Shaping a minibinder against an acidobacterial carboxymuconolactone decarboxylase-like protein

The target is a carboxymuconolactone decarboxylase-like domain-containing protein from unclassified Acidobacteriota, possibly a single domain of it: MDTSVRTLPAEPPEDTVARPPRPWQRLGSRYPSVVAAYDVLSEACRDAGPLDESAVALVKLAISIGAGADRTVHIHCKKALRAGVDPDALRQVALIALPTIGLPASLDALRWVDETIQETLGSPLRP

The starting binder has 65 residues: SLLAVYLSPLGAKIKKKAIERKGDEGAYIFNKAVERAANEELDDDTEEARRVNDAIEEIAFEILL

This is the structural model for those sequences.
């Protein structure tokens, strides 16, 4: 009496939760020339005029908020905080965006800014 | 290849910033990332791999973006 499991080719793994390659790894491994060119372009843009580091950080933050780009909002907040920018200035950028991009997008921006402040500065000081 | 990036001028910036932020740990992280790239290891399968990948990606995007 045969009790054999019918073995059709296994279906694709039912749980393909393996994380996709990280954006950095994908970009650098597949498109190293694009990454190199982007670095040169970014540096040239930063050097093209008189804006200082904190001003550039605030401009990049505002652009990221307008684009709704979660990761870049976090990155530019973190860079600004490390440069000594007042956390309330970062919140203000999100509020300045409100009349232009609307309330839902501005609430997302405020949330991302506050998340970054908490992650970068740790426990908030309480009065 | 990702190795090519680490051997380029951008790679030098990543190494320098890693050391500025983390000292000897930064140097270890960068060297490990280079070793893994040379072996085409991109996974997050171990805690060490995740730690190296997290740190390198953060630094790279802080430089690029």
């Amino acid at each position: 009496m045969d009790t054999s499991v019918r073995t059709l080719p296994a279906e694709p793994p039912e749980d393909t939760v393996a994380r996709p390659p990280r954006p950095w790894q994908r970009l650098g491994s597949r498109y190293p020339s694009v990454v190199a060119a982007y670095d040169v372009l970014s540096e040239a843009c930063r050097d093209a005029g008189p804006l200082d580091e904190s001003a550039v950080a605030l401009v990049k933050l505002a652009i990221s908020i307008g684009a709704g780009a979660d990761r870049t909002v976090h990155i530019h907040c973190k860079k600004a905080l490390r440069a000594g920018v007042d956390p309330d200035a970062l919140r203000q950028v999100a509020l300045i965006a409100l009349p232009t991009i609307g309330l839902p997008a501005s609430l997302d921006a405020l949330r991302w800014v506050d998340e970054t402040i908490q992650e970068t500065l740790g426990s908030p000081l309480r009065p | 290849s990702l190795l090519a990036v680490y051997l380029s001028p951008l790679g030098a910036k990543i190494k320098k910033k890693a050391i500025e932020r983390k000292g000897d740990e930064g140097a270890y992280i960068f060297n490990k990332a280079v070793e893994r790239a040379a072996n085409e290891e991109l996974d997050d399968d171990t805690e060490e791999a995740r730690r190296v990948n997290d740190a390198i990606e953060e630094i790279a995007f802080e430089i690029l973006l």

The site is mostly helical. On the target, a loop from R19 to R22 leads into W24, Q25, G28, S29 and P32. Further along lie V35, Y38, the acidic D39 and E43, and a largely basic group that includes K60, R71, I75, K78, K79 and R82. The binder meets this surface with helices 1, 2 and 4 and the loop preceding helix 4. All structures and outcomes here are model predictions, untested by experiment. Each round mutates the binder and compares the result with the reference, the best design so far.

The first round makes A4E/E35S/D43S, in helix 1, helix 3 and the loop, where none of the old residues has a lasting target contact. Against the starting design, this variant is probably the stronger binder, and it becomes the reference. E4 now rests against target P32, while S35 and S43 make no lasting contact. Binder S1 gains a backbone hydrogen bond to target S29 and binder L42 meets target P21, although the binder loses some contacts with target W24. Helix 1 may be better seated, but no single mutation can take the credit.

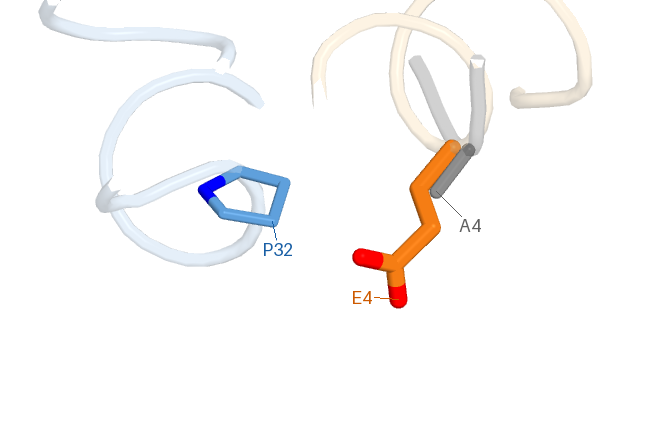
A4E beside target P32, with the old side chain gray, the new one orange and target residues blue. Only one of the repeated predictions is pictured each time, with dashes for its possible hydrogen bonds; the discussion ignores those that don't recur across predictions.

Round 2 tries D45V, at a loop aspartate that only grazes target R19. According to the model, it greatly decreases binding, and no reliable bound arrangement emerges. So faint a contact does not explain the loss; the aspartate may help shape the loop, a task that suits branched valine poorly.

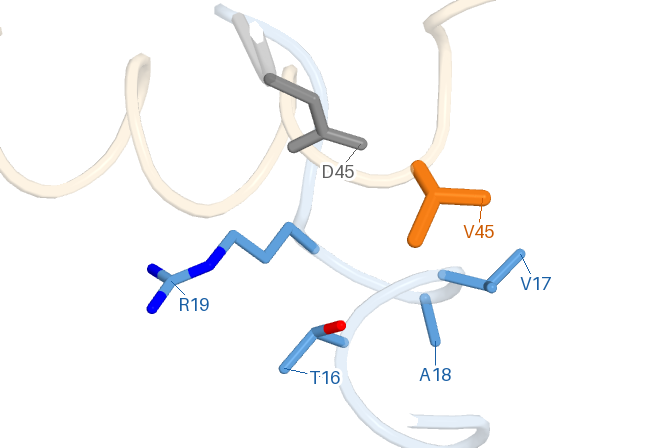
D45V overlaid on the reference pose, near target T16 to R19.

Round 3 combines L2Q/E4W/D44Q/F61D. L2 lies against target Q25, G28 and S29, E4 touches target P32, D44 forms a salt bridge with target R22, and F61 contacts target W24, R71 and I75. In silico, this looks like a severe downgrade, with no dependable placement. Two hydrophobic side chains turn polar and an ion pair is removed, so several causes are plausible.

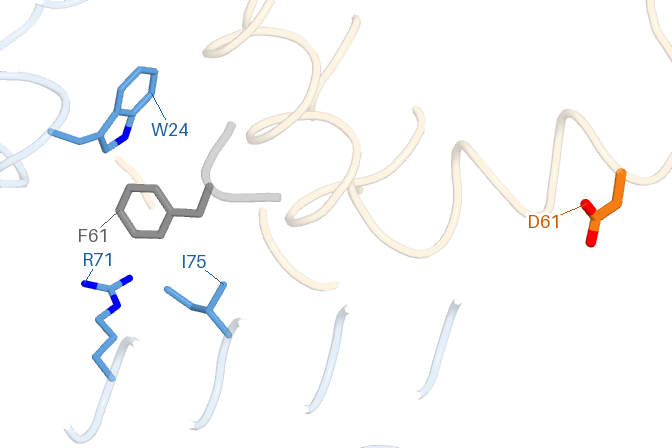
F61D overlaid on the reference pose, with target W24, R71 and I75.

Round 4 makes A60V in helix 4, where alanine touches target W24. The variant is probably a stronger binder than the reference, and valine is carried forward. It touches the same tryptophan, and binder K13 now also lies against target D39. The added methyl groups likely fill the space beside the indole ring more completely, improving a contact that already exists.

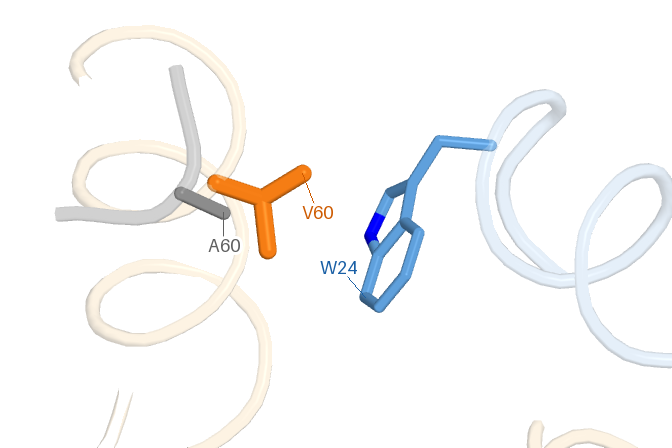
A60V beside target W24.

Round 5 tests E57Q. This helix 4 glutamate bridges to target R22 and R71 while lying against target W24. The model predicts a large decrease in binding. The binder shifts, Q57 holds no lasting contact, and helix 1 loses its links to target S29 and P32. Glutamine has nearly the shape of glutamate, so the negative charge between the arginines is probably what matters.

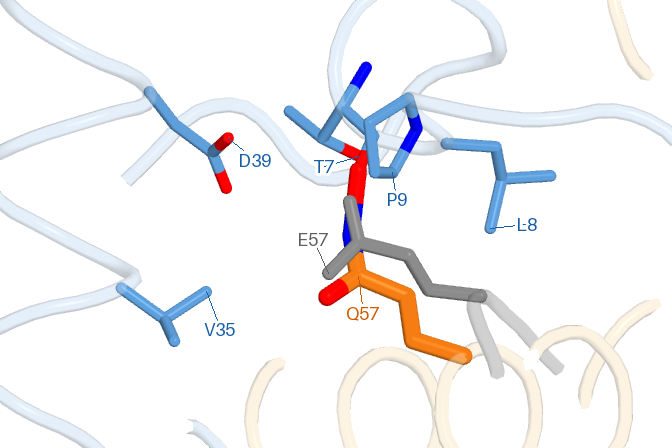
E57Q with the old binder overlaid on the new pose, showing target T7, L8, P9, V35 and D39.

Round 6 makes L2T, replacing the helix 1 leucine that covers target W24, Q25, G28 and S29. Computationally, this looks like a major downgrade, and the model cannot place the binder with confidence. Glycine leaves an open patch on a helix surface, and the shorter, more polar threonine probably cannot cover the one at target G28.

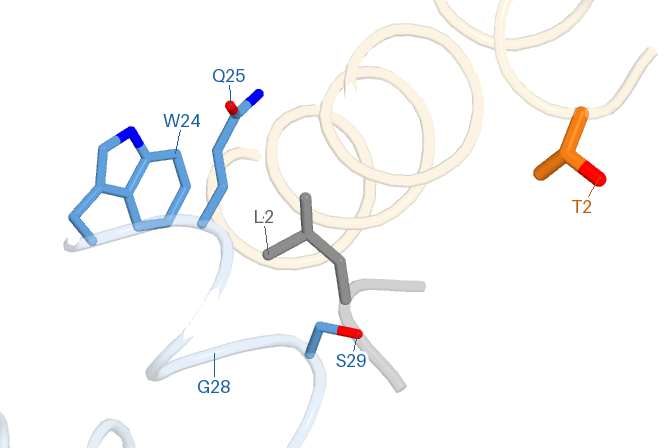
L2T overlaid on the reference pose, with target W24, Q25, G28 and S29.

Round 7 introduces E4Y/E57R/L65Y. E4 touches target P32, E57 pairs with target R22 and R71, and the backbone of terminal L65 hydrogen-bonds to target K60. The variant is probably much weaker than the reference. It binds in a different orientation, with Y4 at target A37 and V40, R57 paired with target D39, and Y65 among target W24, Y38, D39, S42 and H76. Placing a positive charge between arginines plausibly drives the move, and the new contacts do not appear to compensate.

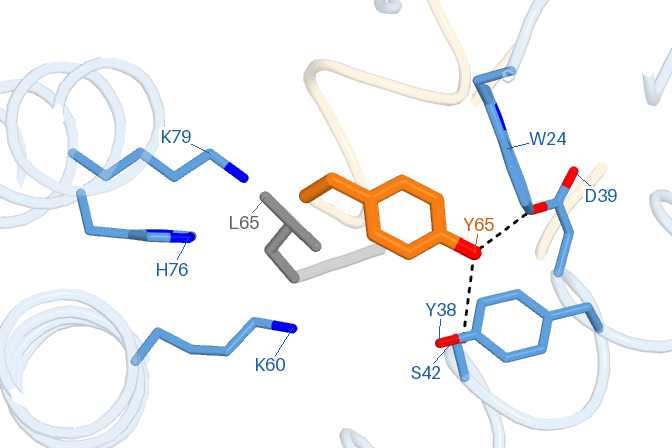
L65Y with target W24, Y38, D39, S42, K60, H76 and K79.

Round 8 makes L10N/L42M/N53R/L64F. On the target, L10 touches D39, L42 meets P21 and Q25, N53 lies against R22 and hydrogen-bonds to Q25, and L64 contacts Y38, D39 and S42. According to the model, binding falls sharply, and no convincing complex forms. An arginine introduced beside target R22 is one suspect, though the mutations cannot be separated.

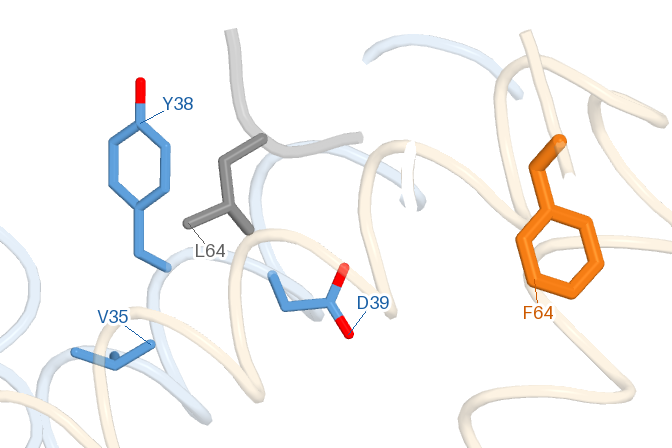
L64F overlaid on the reference pose, with target V35, Y38 and D39.

Round 9 takes D44Q alone, at the loop aspartate paired with target R22. In silico, it looks like a steep downgrade, again without a reliable placement. The neutral, longer side chain cannot form the salt bridge, which probably anchors the loop. This mutation could by itself account for round 3, although that does not clear the others made there.

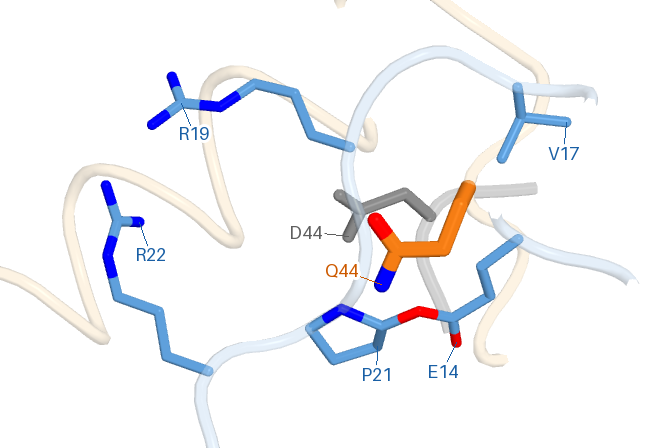
D44Q with target E14, V17, R19, P21 and R22.

Round 10 changes the C-terminal region with F61L/L64F/L65M. F61 contacts target W24, R71 and I75, L64 meets target Y38, D39 and S42, and L65 bonds through its backbone to target K60. The variant is probably weaker than the reference. L61 retains only target I75, F64 settles against target V35 and Y38, and M65 keeps the backbone bond. Lost coverage of target W24 from position 61 may contribute.

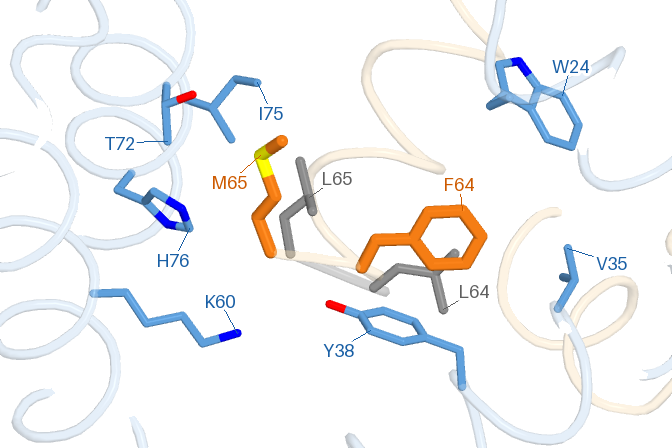
L64F and L65M with target W24, V35, Y38, K60, T72, I75 and H76.

Round 11 makes L2F/L42A/D44E/D54E. L2 covers the patch around target G28, L42 meets target P21 and Q25, and both aspartates pair with target R22. The model predicts greatly decreased binding. The binder shifts, and although F2 keeps the contacts of leucine, A42, E44 and E54 all lose hold of the target. Charge alone seems insufficient here: the longer glutamates may misplace their carboxylates, or the truncation at position 42 may unseat the loop.

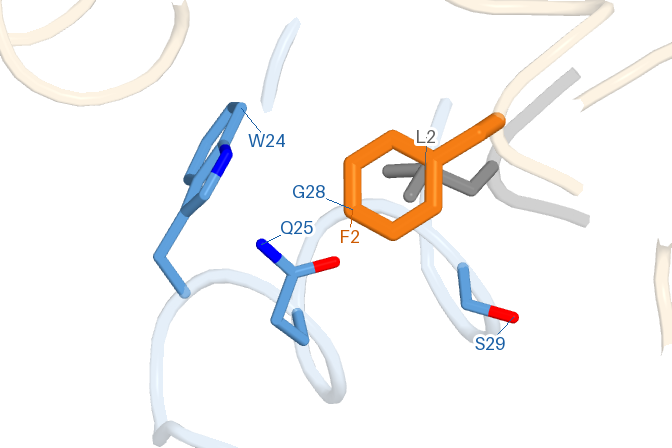
L2F with target W24, Q25, G28 and S29.

Round 12 tests L10V/D44R/D54S/L65I. L10 touches target D39, D44 and D54 bridge to target R22, and the L65 backbone bonds to target K60. Computationally, this looks like a large downgrade, with no trustworthy bound structure. Removing one acid and reversing the charge of the other probably turns attraction to target R22 into repulsion.

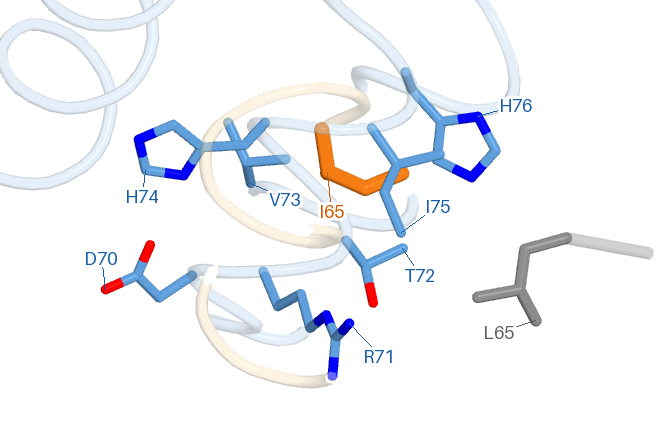
L65I overlaid on the reference pose, with target D70 to H76.

Round 13 combines L2S/L10N/R21Y/V60I. L2 lies over target G28 and its neighbors, L10 touches target D39, binder R21 sits near the like charge of target R82, and V60 meets target W24. The variant is probably far weaker than the reference and finds no assured position. A small polar residue at position 2 echoes round 6, so little can be concluded about the other mutations.

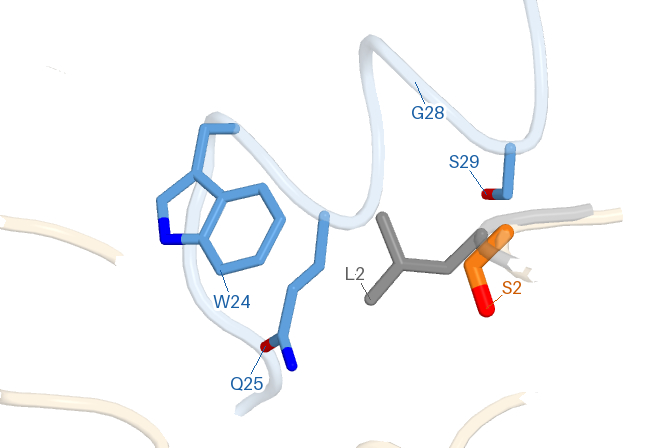
L2S with target W24, Q25, G28 and S29.

Round 14 makes E20G/R21L/R50Q/E57L. E20 has no lasting contact, binder R21 and R50 lie near target R82 and R19 respectively, and E57 bridges target R22 and R71. According to the model, binding drops steeply, leaving the placement uncertain. Any relief of repulsion between arginines is probably outweighed by losing the charge at position 57, and glycine may also weaken helix 2.

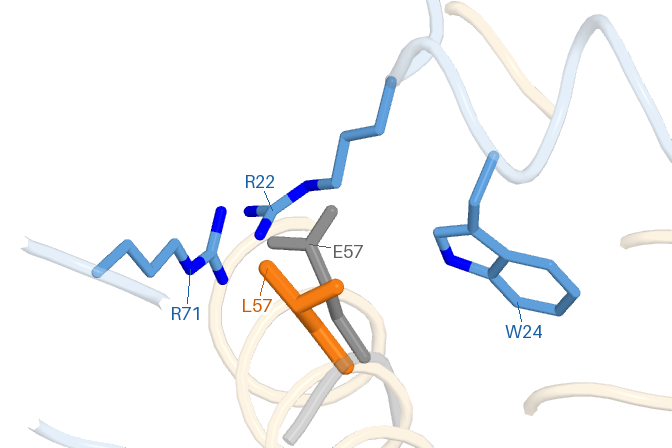
E57L overlaid on the reference pose, with target R22, W24 and R71.

Round 15 introduces K17L/E40G/T46D/F61M. Of the old residues, only F61 has lasting target contacts, with W24, R71 and I75. In silico, this looks like an upgrade, and the variant becomes the reference. M61 touches target W24 and I75, whereas L61 in round 10 reached only the latter. Binder S43 gains a hydrogen bond to the backbone of target R19, and binder L64 loses its bond to target S42. L17, G40 and D46 make no lasting contact. Flexible methionine may fit better, or the loop mutations may reposition S43; the effects cannot be separated.

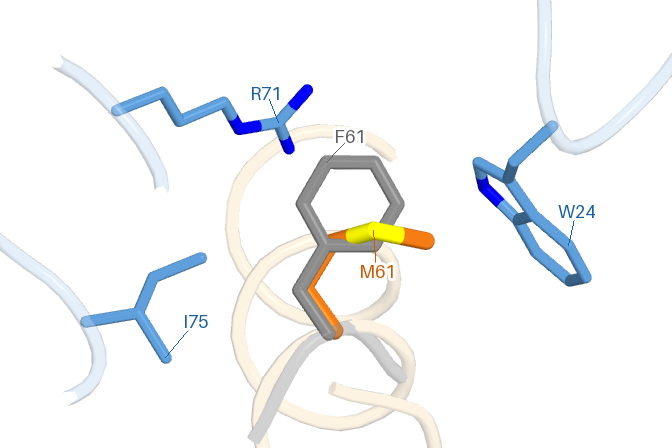
F61M with target W24, R71 and I75.

Round 16 makes R50Q/N53Q/E57W/L65W. R50 grazes target R22, N53 contacts target R22 and Q25, E57 pairs with target R22 and R71, and the L65 backbone bonds to target K60 and H76. The variant is probably much weaker than the reference. Q50 meets target R19, Q53 keeps the bond to target Q25, and W65 reaches target I75. W57 lies against target R22 and W24 but cannot form salt bridges, and binder D44 loses its own. Aromatic bulk appears to be a poor substitute for these ion pairs.

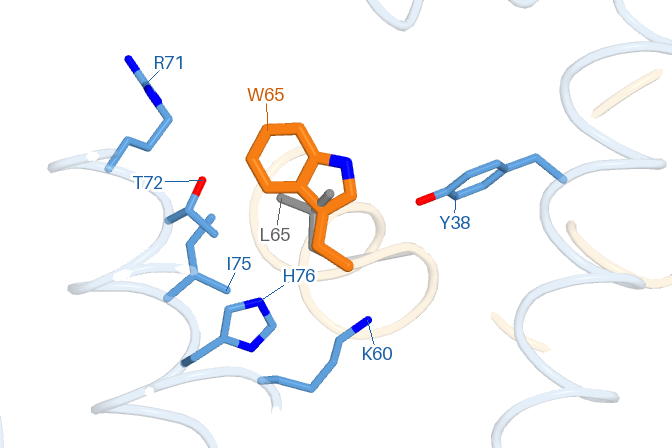
L65W with target Y38, K60, R71, T72, I75 and H76.

Round 17 tests R21Q/S43W/L65Q. Binder R21 lies against target R82, S43 bonds to the backbone of target R19, and L65 bonds to target K60 and H76. The model predicts decreased binding. Q21 still touches target R82, Q65 trades target H76 for I75, and W43 spreads along target A18 to P21. The serine hydrogen bond disappears, as does that from binder L42 to target Q25, suggesting that broader contact comes at the expense of loop fit.

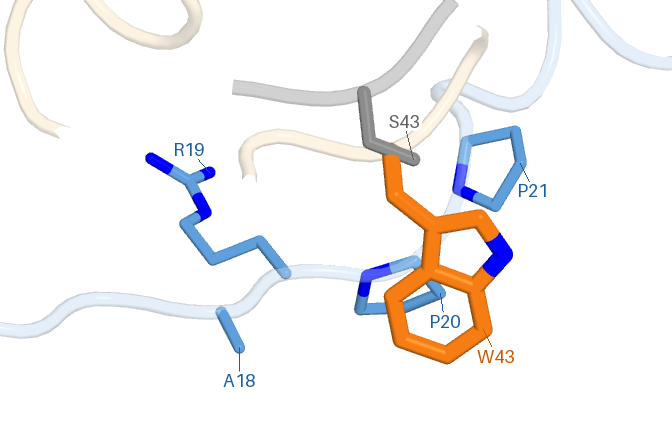
S43W with target A18, R19, P20 and P21.

Round 18 combines L2D/K13N/E57L. L2 covers the patch at target G28, K13 forms salt bridges with target D39 and E43, and E57 pairs with target R22 and R71. Computationally, this looks like a drastic downgrade, with no credible placement. Positions 2 and 57 have each proved sensitive alone, so the cost of losing K13 remains unknown.

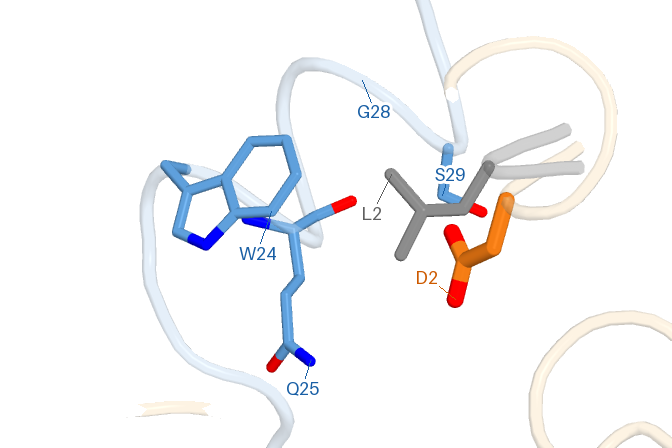
L2D overlaid on the reference pose, with target W24, Q25, G28 and S29.

Round 19 makes K22Y/N53D/V60A. Binder K22 has no lasting contact, N53 meets target R22 and Q25, and V60 touches target W24. The variant is probably far weaker than the reference. Y22 makes no lasting contact, and D53 and A60 keep the same partners. Binder L42 loses its bond to target Q25, while binder L64 regains one to target S42. Undoing the gain of round 4 likely contributes, but these modest contact changes do not explain so large a drop.

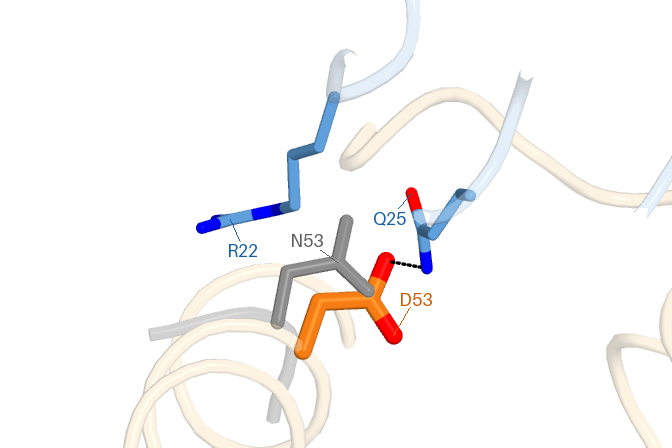
N53D with target R22 and Q25.

The best design is that of round 15, carrying A4E/K17L/E35S/E40G/D43S/T46D/A60V/F61M. It is predicted to bind far better than the start, with a confidently modeled interface: SLLEVYLSPLGAKIKKLAIERKGDEGAYIFNKAVSRAANGELSDDDEEARRVNDAIEEIVMEILL

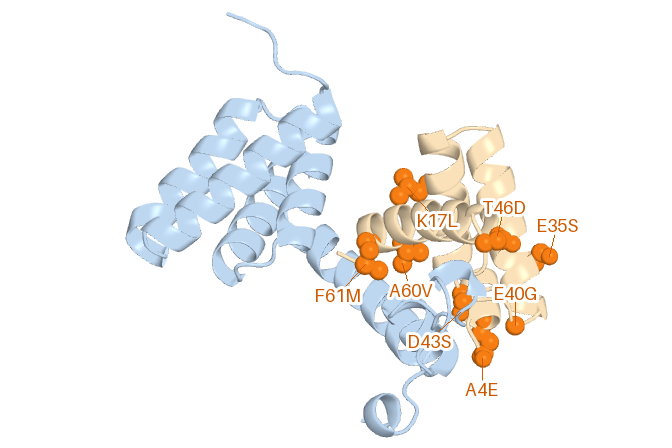
The final complex, with the target pale blue, the binder pale orange and side chains that differ from the start as orange spheres.

The predictions favor a binder that surrounds target W24 with hydrophobic side chains and meets the neighboring arginines with well-placed acids. Single mutations give the clearest evidence: leucine at binder position 2 over target G28, valine rather than alanine at 60 against target W24, glutamate at 57 between target R22 and R71, and aspartate at 44 facing target R22. Aspartate at 45 is also favored over valine, for reasons the contacts leave unclear.

With less direct support, the predictions favor keeping binder M61 against target W24 and I75, S43 at the backbone of target R19, D54 beside target R22, and K13 facing target D39 and E43. They argue against small or polar residues at position 2 and against neutralizing or reversing the acids at 44 and 57. Lengthening the aspartates around target R22, or adding large aromatics at 43, 57 or 65, also fares poorly in the combinations tried.